# Side-chain replacements in a nanobody directed at a NIPSNAP family protein

The target was a NIPSNAP family protein from *Microbacterium*: MITVHLRYEIDPEQLDAFTEYGREWIRLVTKLGGTHHGYFLPSEGDSDEAFALFTFPSLAEYEAYRSASMVDPECLAAFELARRTRCIRRYERRFLTPLFS

The starting binder was a nanobody of 121 residues: QVQLVESGGGLVQAGGSLRLSCAASGRTSSIDFMGWFRQAPGKEREFVAVVLWRSGTTDYAHSVKGRFTISRDNAKNTVYLQMNSLKPEDTAVYYCAVGDDPSFADENVYWGQGTQVTVSS

Backbone model:
């Protein structure tokens, strides 16, 4: 199993757009074969930092998800939302071995 | 590291056409997409078009849809922007971009130097 950890630097004035982006990706990762563990939005402390975690059975299945997302109309609409609003300033992607038990 | 070189800009009358080119060099295996952005004086840089490198899927800003066509040549690591029916509002510096996520988060993109496009009325 492989878990994808995303750290986002976001525009705090675009938090509503980023929240919608996150809601879409919770659904879209699940649609495309992953398990989404949620988006984690700013609460106390830094107002421009957010996180997401999701898991696939293998790196090969993650790569299949990436390829599928680049042609799926709903995924492309979510990417367009982020481009149009500039809600994401940068992101960092890491691949982790999950320990669930 | 990727280096990007744009060409094909210039001065054109409204209704005219231009074709921009962007060649990628230096680089390695993980280019997932290439695209174009533009910036007019006093405005923020805005998305124009993208092509996903592996699938060939394209997407466009609403303001250019139907007038601009993005295409690629995998053998040359080159992306093209065919700009037809140009308007004075299309006047900007056009930047080529490459990255691994179609959201084009500003700091996750490698940028070219830009090429000036000027559309006279």
């Amino acid at each position: 199993m492989i878990t994808v950890h995303l750290r986002y630097e976001i525009d705090p004035e675009q938090l509503d757009a980023f929240t919608e982006y996150g809601r879409e990706w919770i659904r879209l990762v699940t649609k495309l074969g992953g398990t989404h563990h949620g988006y984690f939005l700013p609460s106390e402390g830094d107002s421009d930092e957010a996180f997401a975690l999701f898991t696939f059975p293998s790196l090969a299945e993650y790569e299949a998800y990436r390829s599928a997302s680049m042609v799926d109309p709903e995924c492309l609409a979510a990417f367009e939302l982020a481009r149009r609003t500039r809600c994401i300033r940068r992101y960092e992607r890491r691949f982790l071995t999950p320990l669930f038990s | 590291q990727v280096q990007l070189v744009e060409s094909g800009g210039g001065l054109v009358q409204a209704g005219g056409s231009l074709r921009l080119s962007c060649a990628a060099s230096g680089r390695t295996s993980s280019i997932d997409f290439m695209g174009w952005f533009r910036q007019a004086p006093g405005k923020e840089r805005e998305f124009v078009a993208v092509v996903l490198w592996r699938s060939g899927t394209t997407d466009y800003a609403h303001s250019v849809k139907g007038r601009f066509t993005i295409s690629r040549d995998n053998a040359k690591n080159t992306v093209y922007l065919q700009m037809n029916s140009l308007k004075p509002e299309d006047t900007a510096v056009y930047y080529c971009a490459v990255g691994d996520d179609p959201s084009f988060a500003d700091e996750n993109v490698y940028w070219g130097q830009g090429t000036q496009v000027t559309v006279s009325s």

The site spanned a helical surface bearing Met70, Val71, Leu76 and Phe79 and a strand running through Tyr91. It was rich in positive charge, from target residues Arg66, Arg83, Arg86, Arg89, Arg90, Arg93 and Arg94. The binder met it mainly through an acidic CDR3 loop. Both chains are numbered sequentially, without an antibody numbering scheme.

All structures and changes in binding were computed, and none was confirmed by measurement. Each step was compared with the current lead, initially the starting binder.

## 1. S103D and D106N

Binding under S103D and D106N was predicted to be greatly impaired. Binder Ser103 had grazed target Phe79, Ala82, Arg83 and Tyr91, while Asp106 had formed a salt bridge with target Arg86. The variant could not be placed reliably, but adding charge beside nonpolar residues and removing it beside an arginine may both have been costly.

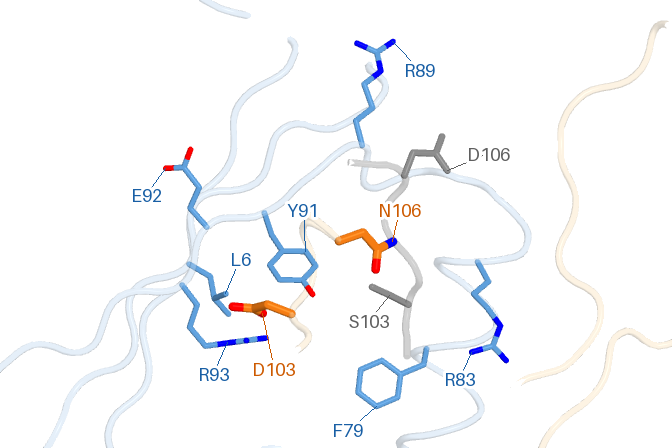
S103D and D106N overlaid on the earlier pose near target Phe79, Arg83 and Arg89, with old side chains gray, new ones orange and target residues blue. Each close-up shows one of several predicted models, with close polar atoms joined by dashes; the text goes by what most predictions agree on, which may be fewer bonds.

## 2. D59E, D101R and S103A

D59E, D101R and S103A were notable for sharply weakening predicted binding, leaving no dependable pose. Binder Asp59 had paired with target Arg83, and Asp101 with target Arg66 and Arg93. Glutamate preserved the charge at 59 and alanine trimmed a marginal contact, so repulsion of the new Arg101 seemed the likeliest cause.

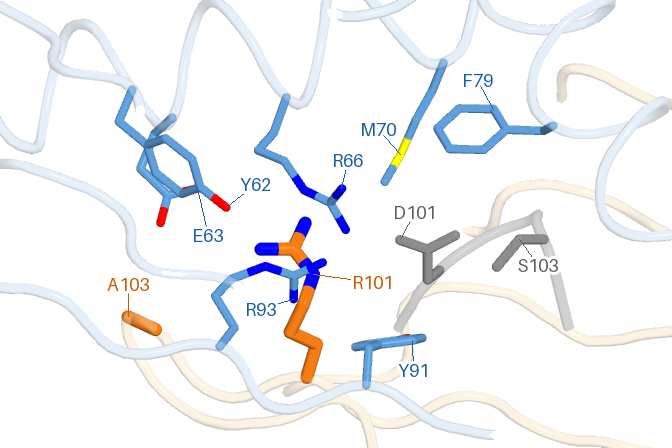
D101R and S103A overlaid on the earlier pose near target Arg66, Phe79 and Arg93.

## 3. D59R, F104D and D106Q

For the variant with D59R, F104D and D106Q, computed affinity was far lower than for the current lead. Binder Asp59 and Phe104 had held target Arg83 by charge and packing, respectively. Although the new geometry was uncertain, the replacements presumably undermined both interactions, and neutral Gln106 could not keep the salt bridge to target Arg86.

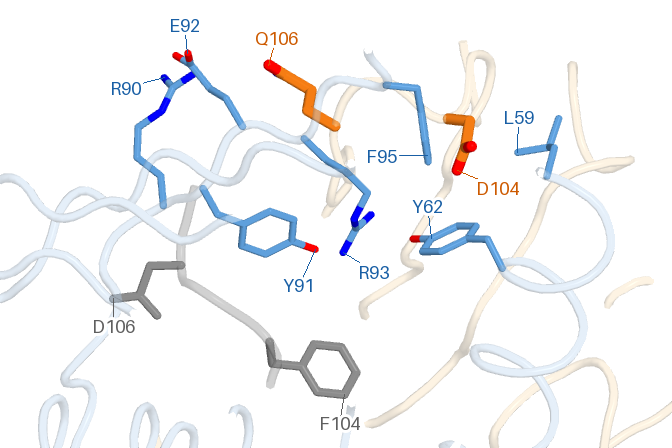
D106Q and F104D overlaid on the earlier pose near target Arg90, Tyr91 and Arg93.

## 4. D59E, P102D and D106N

Here D59E, P102D and D106N were examined. Predicted binding was greatly diminished, and no credible complex emerged. Binder Pro102 had rested on target Phe79 and made a backbone hydrogen bond to Arg83. Aspartate offered neither proline's rigidity nor its nonpolar ring, which may have compounded the lost charge at 106 and the longer acid at 59.

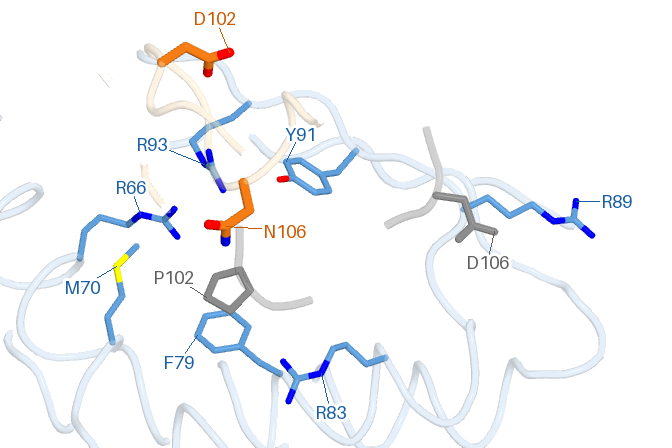
D106N and P102D overlaid on the earlier pose near target Phe79, Arg83 and Arg89.

## 5. L52I, D100E and E107D

The sequence containing L52I, D100E and E107D was predicted to bind much more loosely. Binder Leu52 had touched target Met70, while Asp100 and Glu107 had formed salt bridges with target Arg93 and Arg90, respectively. Every replacement conserved chemical character, yet no reliable pose remained, suggesting that reach and shape mattered as well as charge.

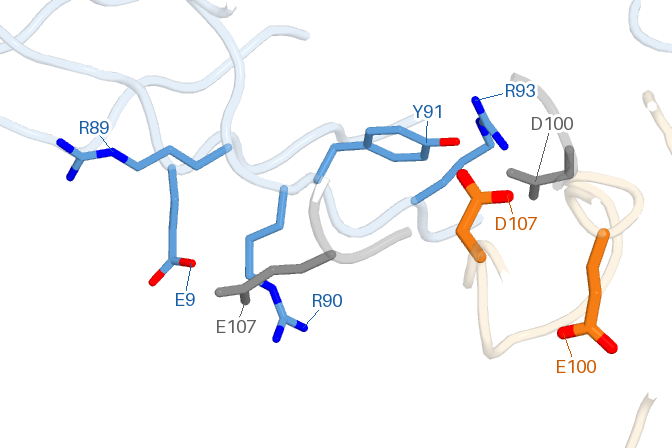
E107D and D100E overlaid on the earlier pose near target Glu9, Arg90 and Arg93.

## 6. L52K, S103K and N108R

L52K, S103K and N108R seemed to hurt modelled binding severely. Binder Asn108 had lain against target Arg90 and Tyr91, hydrogen bonding to the latter's backbone, and Leu52 and Ser103 had faced the helical surface. The new contacts could not be established, but added positive charge probably suited this arginine-rich site poorly.

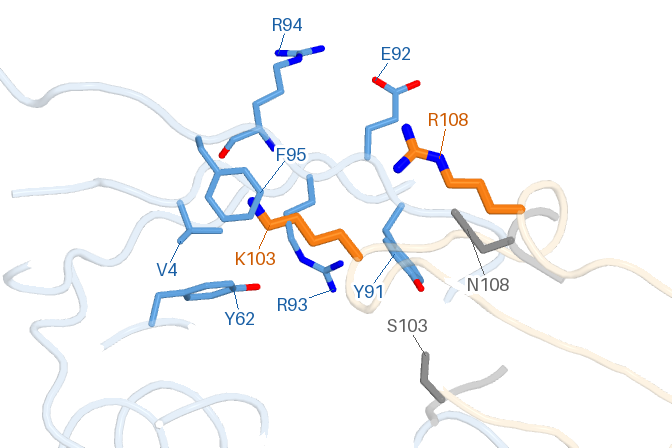
S103K and N108R overlaid on the earlier pose near target Tyr91, Arg93 and Arg94.

## 7. P102D and N108M

Under P102D and N108M, predicted binding was heavily impaired and the binder's placement became uncertain. The proline ring that had met target Phe79 was again removed, and methionine lacked asparagine's hydrogen-bonding amide beside target Tyr91. Either loss could have contributed.

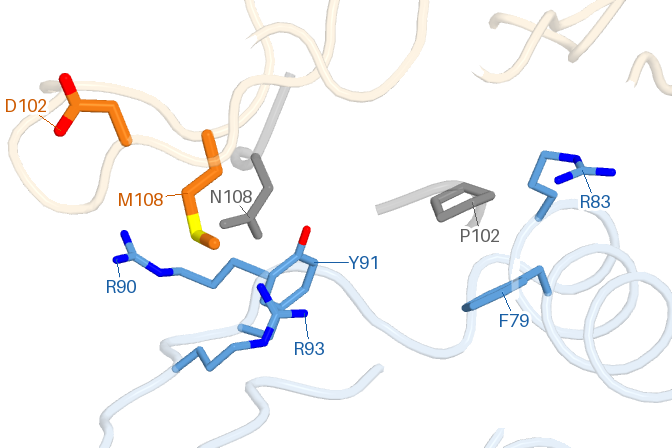
N108M and P102D overlaid on the earlier pose near target Phe79, Arg90 and Tyr91.

## 8. L52Y and S103T

L52Y and S103T merited attention because they greatly improved predicted binding, and both were carried forward. Where binder Ser103 had only brushed the surface, Thr103 packed against target Tyr21, Phe79 and Ala82, its extra methyl group plausibly filling a small nonpolar space. Tyr52 kept leucine's contact with target Met70, and binder Arg54 gained a salt bridge to target Glu63. The benefit could not be assigned to either replacement alone.

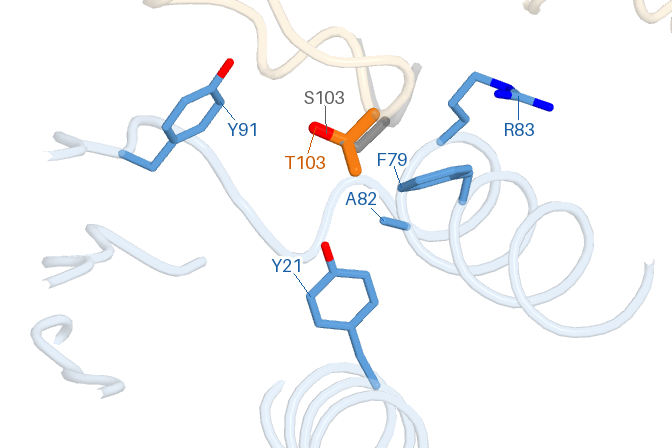
S103T beside target Tyr21, Phe79 and Ala82.

## 9. F33A, T57I and V109T

With F33A, T57I and V109T, computed affinity was far higher, and this variant became the current lead. Binder Thr57 had skimmed target Met70 and Val71, whereas Ile57 settled against Val71 and Leu76, an apparently better hydrophobic match. Ala33 gave up phenylalanine's contact with target Met70, and position 109 made no persistent contact before or after.

CDR3 also adjusted. The hydrogen bond to target Tyr91 passed from binder Asp100 to Asp101, while Ala105 gained a backbone hydrogen bond with that tyrosine and Asp106 packed against it. The Arg54 salt bridge and the contact of Thr103 with target Tyr21 disappeared, so neither seemed essential. The gain may have reflected this rearrangement as well as the isoleucine.

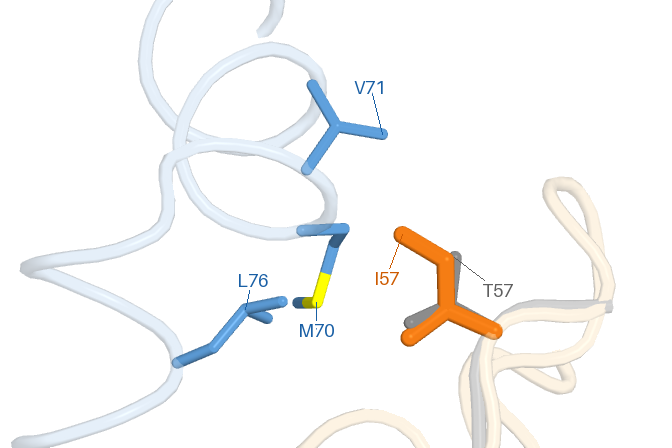
T57I beside target Met70, Val71 and Leu76, with the old binder overlaid on the new pose.

## 10. D59V, D101Q and F104T

This step examined D59V, D101Q and F104T. Predicted binding fell steeply, with no trustworthy pose. The binder lost the acids that had paired with target Arg83, Arg66 and Arg93, together with the ring that had lain against Arg83. Neutralizing these positions, even without reversing their charge, may therefore have been damaging.

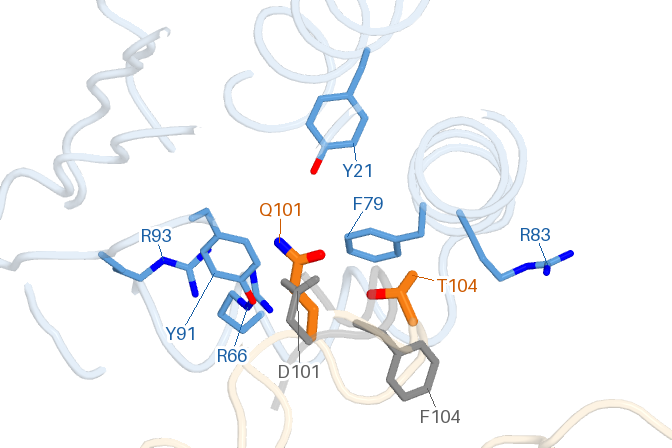
D101Q and F104T beside target Arg66, Arg83, Tyr91 and Arg93.

## 11. D32Y, S55Y and E107K

The sequence containing D32Y, S55Y and E107K bound far more loosely in the prediction. In the current lead, binder Glu107 lay further along the strand than at the start, near target Glu92, with a salt bridge to Arg94 and a hydrogen bond to the Arg93 backbone. Lys107 traded those bonds for a salt bridge with Glu92.

Binder Tyr32 added hydrogen bonds to target Ser69 and the Arg66 backbone, and Tyr55 covered target Met70 and Val71, although Pro102 lost its contact with Met70. With so much gained, the contacts did not readily explain the size of the decline.

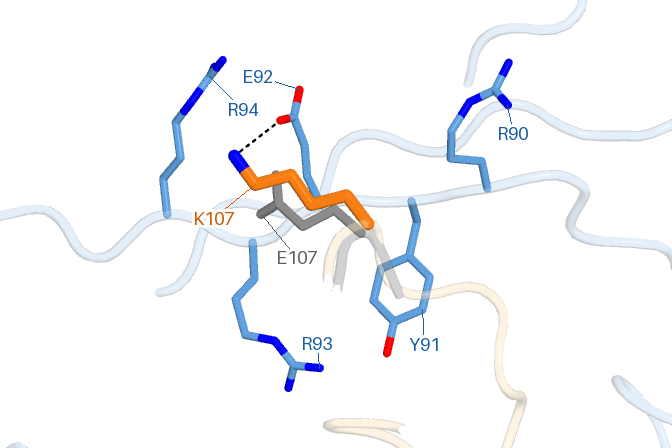
E107K beside target Glu92, Arg93 and Arg94.

## 12. Y52D, D101G and T103R

Y52D, D101G and T103R appeared to hurt predicted binding badly, and the complex was left undefined. In the current lead, binder Tyr52 spanned target Met70, Leu76 and Phe79 and hydrogen bonded to Arg83, a role aspartate was unlikely to fill. Glycine removed the charge at 101, and arginine probably fitted poorly where Thr103 had met target Phe79 and Ala82.

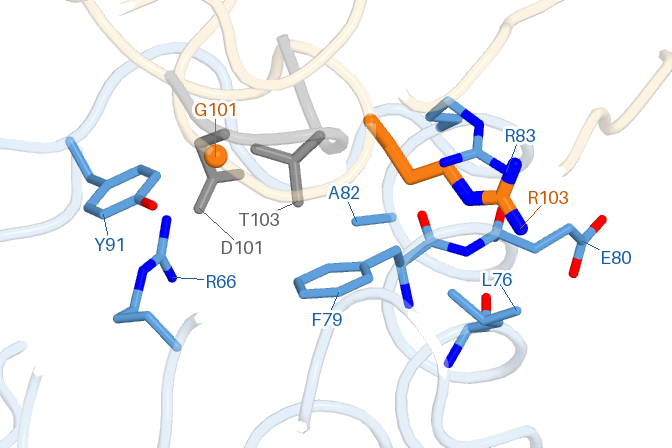
T103R and D101G overlaid on the earlier pose near target Arg66, Phe79 and Ala82.

## 13. D32E, Y52N and F104E

Modelled binding under D32E, Y52N and F104E was greatly impaired, and no convincing pose was found. Binder Asp32 had touched target Met70, but the loss of the Tyr52 and Phe104 rings from the helical surface seemed more consequential. Extra negative charge evidently did not compensate.

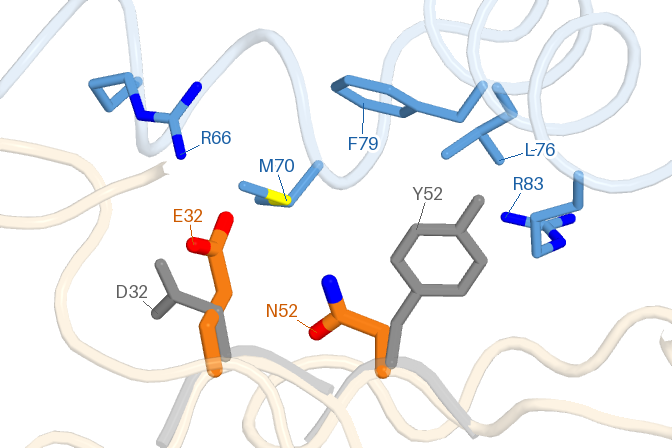
Y52N and D32E overlaid on the earlier pose near target Met70, Leu76 and Phe79.

## 14. D101F and T103A

D101F and T103A were of interest because they impaired predicted binding, though less drastically than the earlier losses. Binder Phe101 packed against target Phe79, Ile88 and Tyr91, perhaps partly offsetting the lost salt bridges to Arg66 and Arg93. Ala103 made only glancing contact where threonine had packed. Nearby, binder Ala105 lost its backbone bond with target Tyr91, and Asp106 switched from target Arg93 to Arg86.

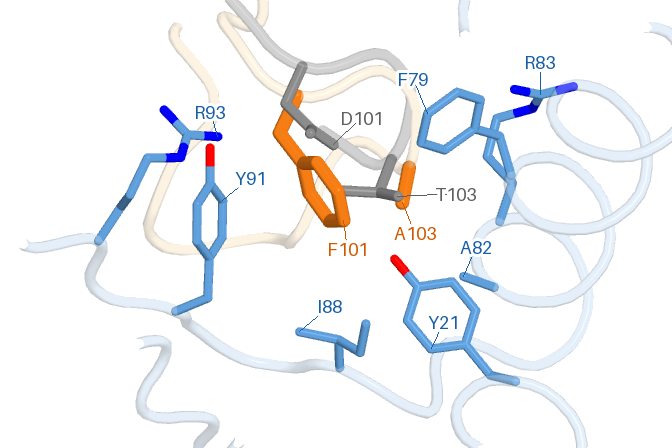
D101F and T103A beside target Phe79, Ala82, Ile88 and Tyr91.

## 15. Y52R, S55L and E107Q

For Y52R, S55L and E107Q, computed affinity was far below that of the current lead. Of tyrosine's target partners, binder Arg52 retained only Met70, and Leu55 found no lasting contact. Gln107 kept the hydrogen bonds to the strand but lost the salt bridge to target Arg94. Binder Ile57 also left target Leu76, so poorer packing and lost charge pairing may both have contributed.

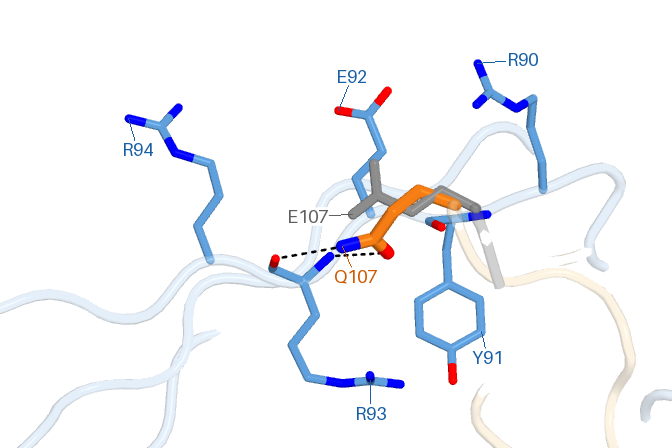
E107Q beside target Tyr91, Glu92, Arg93 and Arg94.

## 16. Y52R and I57P

Here Y52R and I57P were examined, and predicted binding was greatly diminished. Binder Arg52 again reached only target Met70, while Pro57 merely grazed target Met70 and Val71, giving up isoleucine's packing on Val71 and Leu76. A new salt bridge from binder Asp100 to target Arg93 apparently could not replace the lost hydrophobic contact.

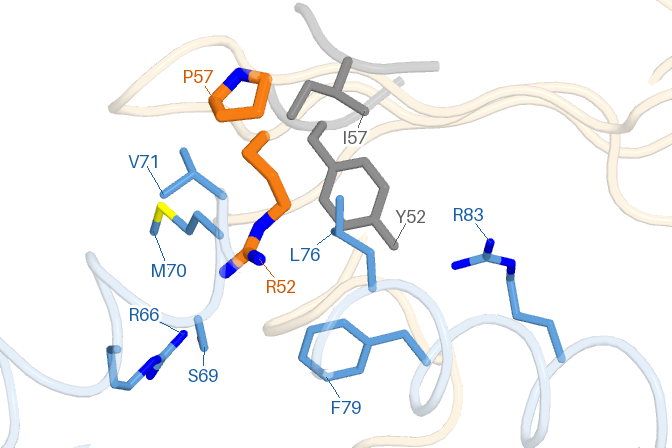
Y52R and I57P beside target Met70, Val71, Leu76 and Phe79.

## The resulting design and the target's preferences

The best design overall came from step 9 and carried F33A, L52Y, T57I, S103T and V109T. It had a confidently modelled interface and was predicted to bind far better than the starting nanobody.

Its sequence was: QVQLVESGGGLVQAGGSLRLSCAASGRTSSIDAMGWFRQAPGKEREFVAVVYWRSGITDYAHSVKGRFTISRDNAKNTVYLQMNSLKPEDTAVYYCAVGDDPTFADENTYWGQGTQVTVSS

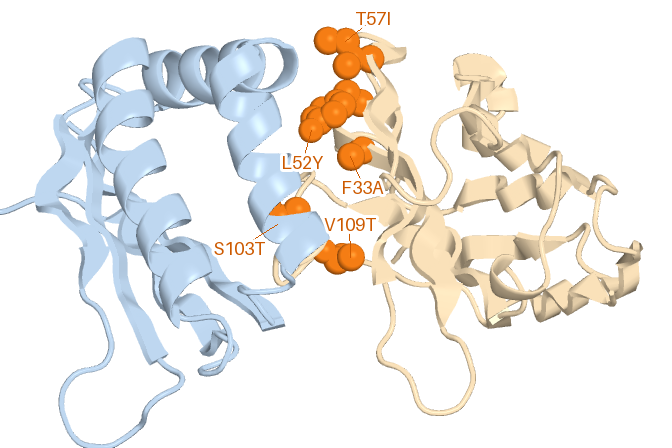
The whole final complex, with the target pale blue, the binder pale orange and side chains differing from the start as orange spheres.

Because replacements always came in groups, preferences at single positions remained inferences. On the helical surface, the predictions favored a binder with tyrosine at 52 against target Met70, Leu76 and Phe79, a branched hydrophobic residue at 57 against Val71 and Leu76, and a compact threonine at 103 against Phe79 and Ala82. They also favored keeping the rings of binder Pro102 and Phe104, on target Phe79 and Arg83 respectively.

Around that packing, the favored binder placed acids opposite the target's arginines: Asp59 at Arg83, Asp101 at Arg66 and Arg93, Asp106 at Arg93 and Glu107 at Arg94. Its backbone at 105 and 107 paired with target Tyr91. The predictions disfavored combinations that neutralized these acids, added lysine or arginine to the interface, or put charge of either sign at binder positions 52 and 102 to 104.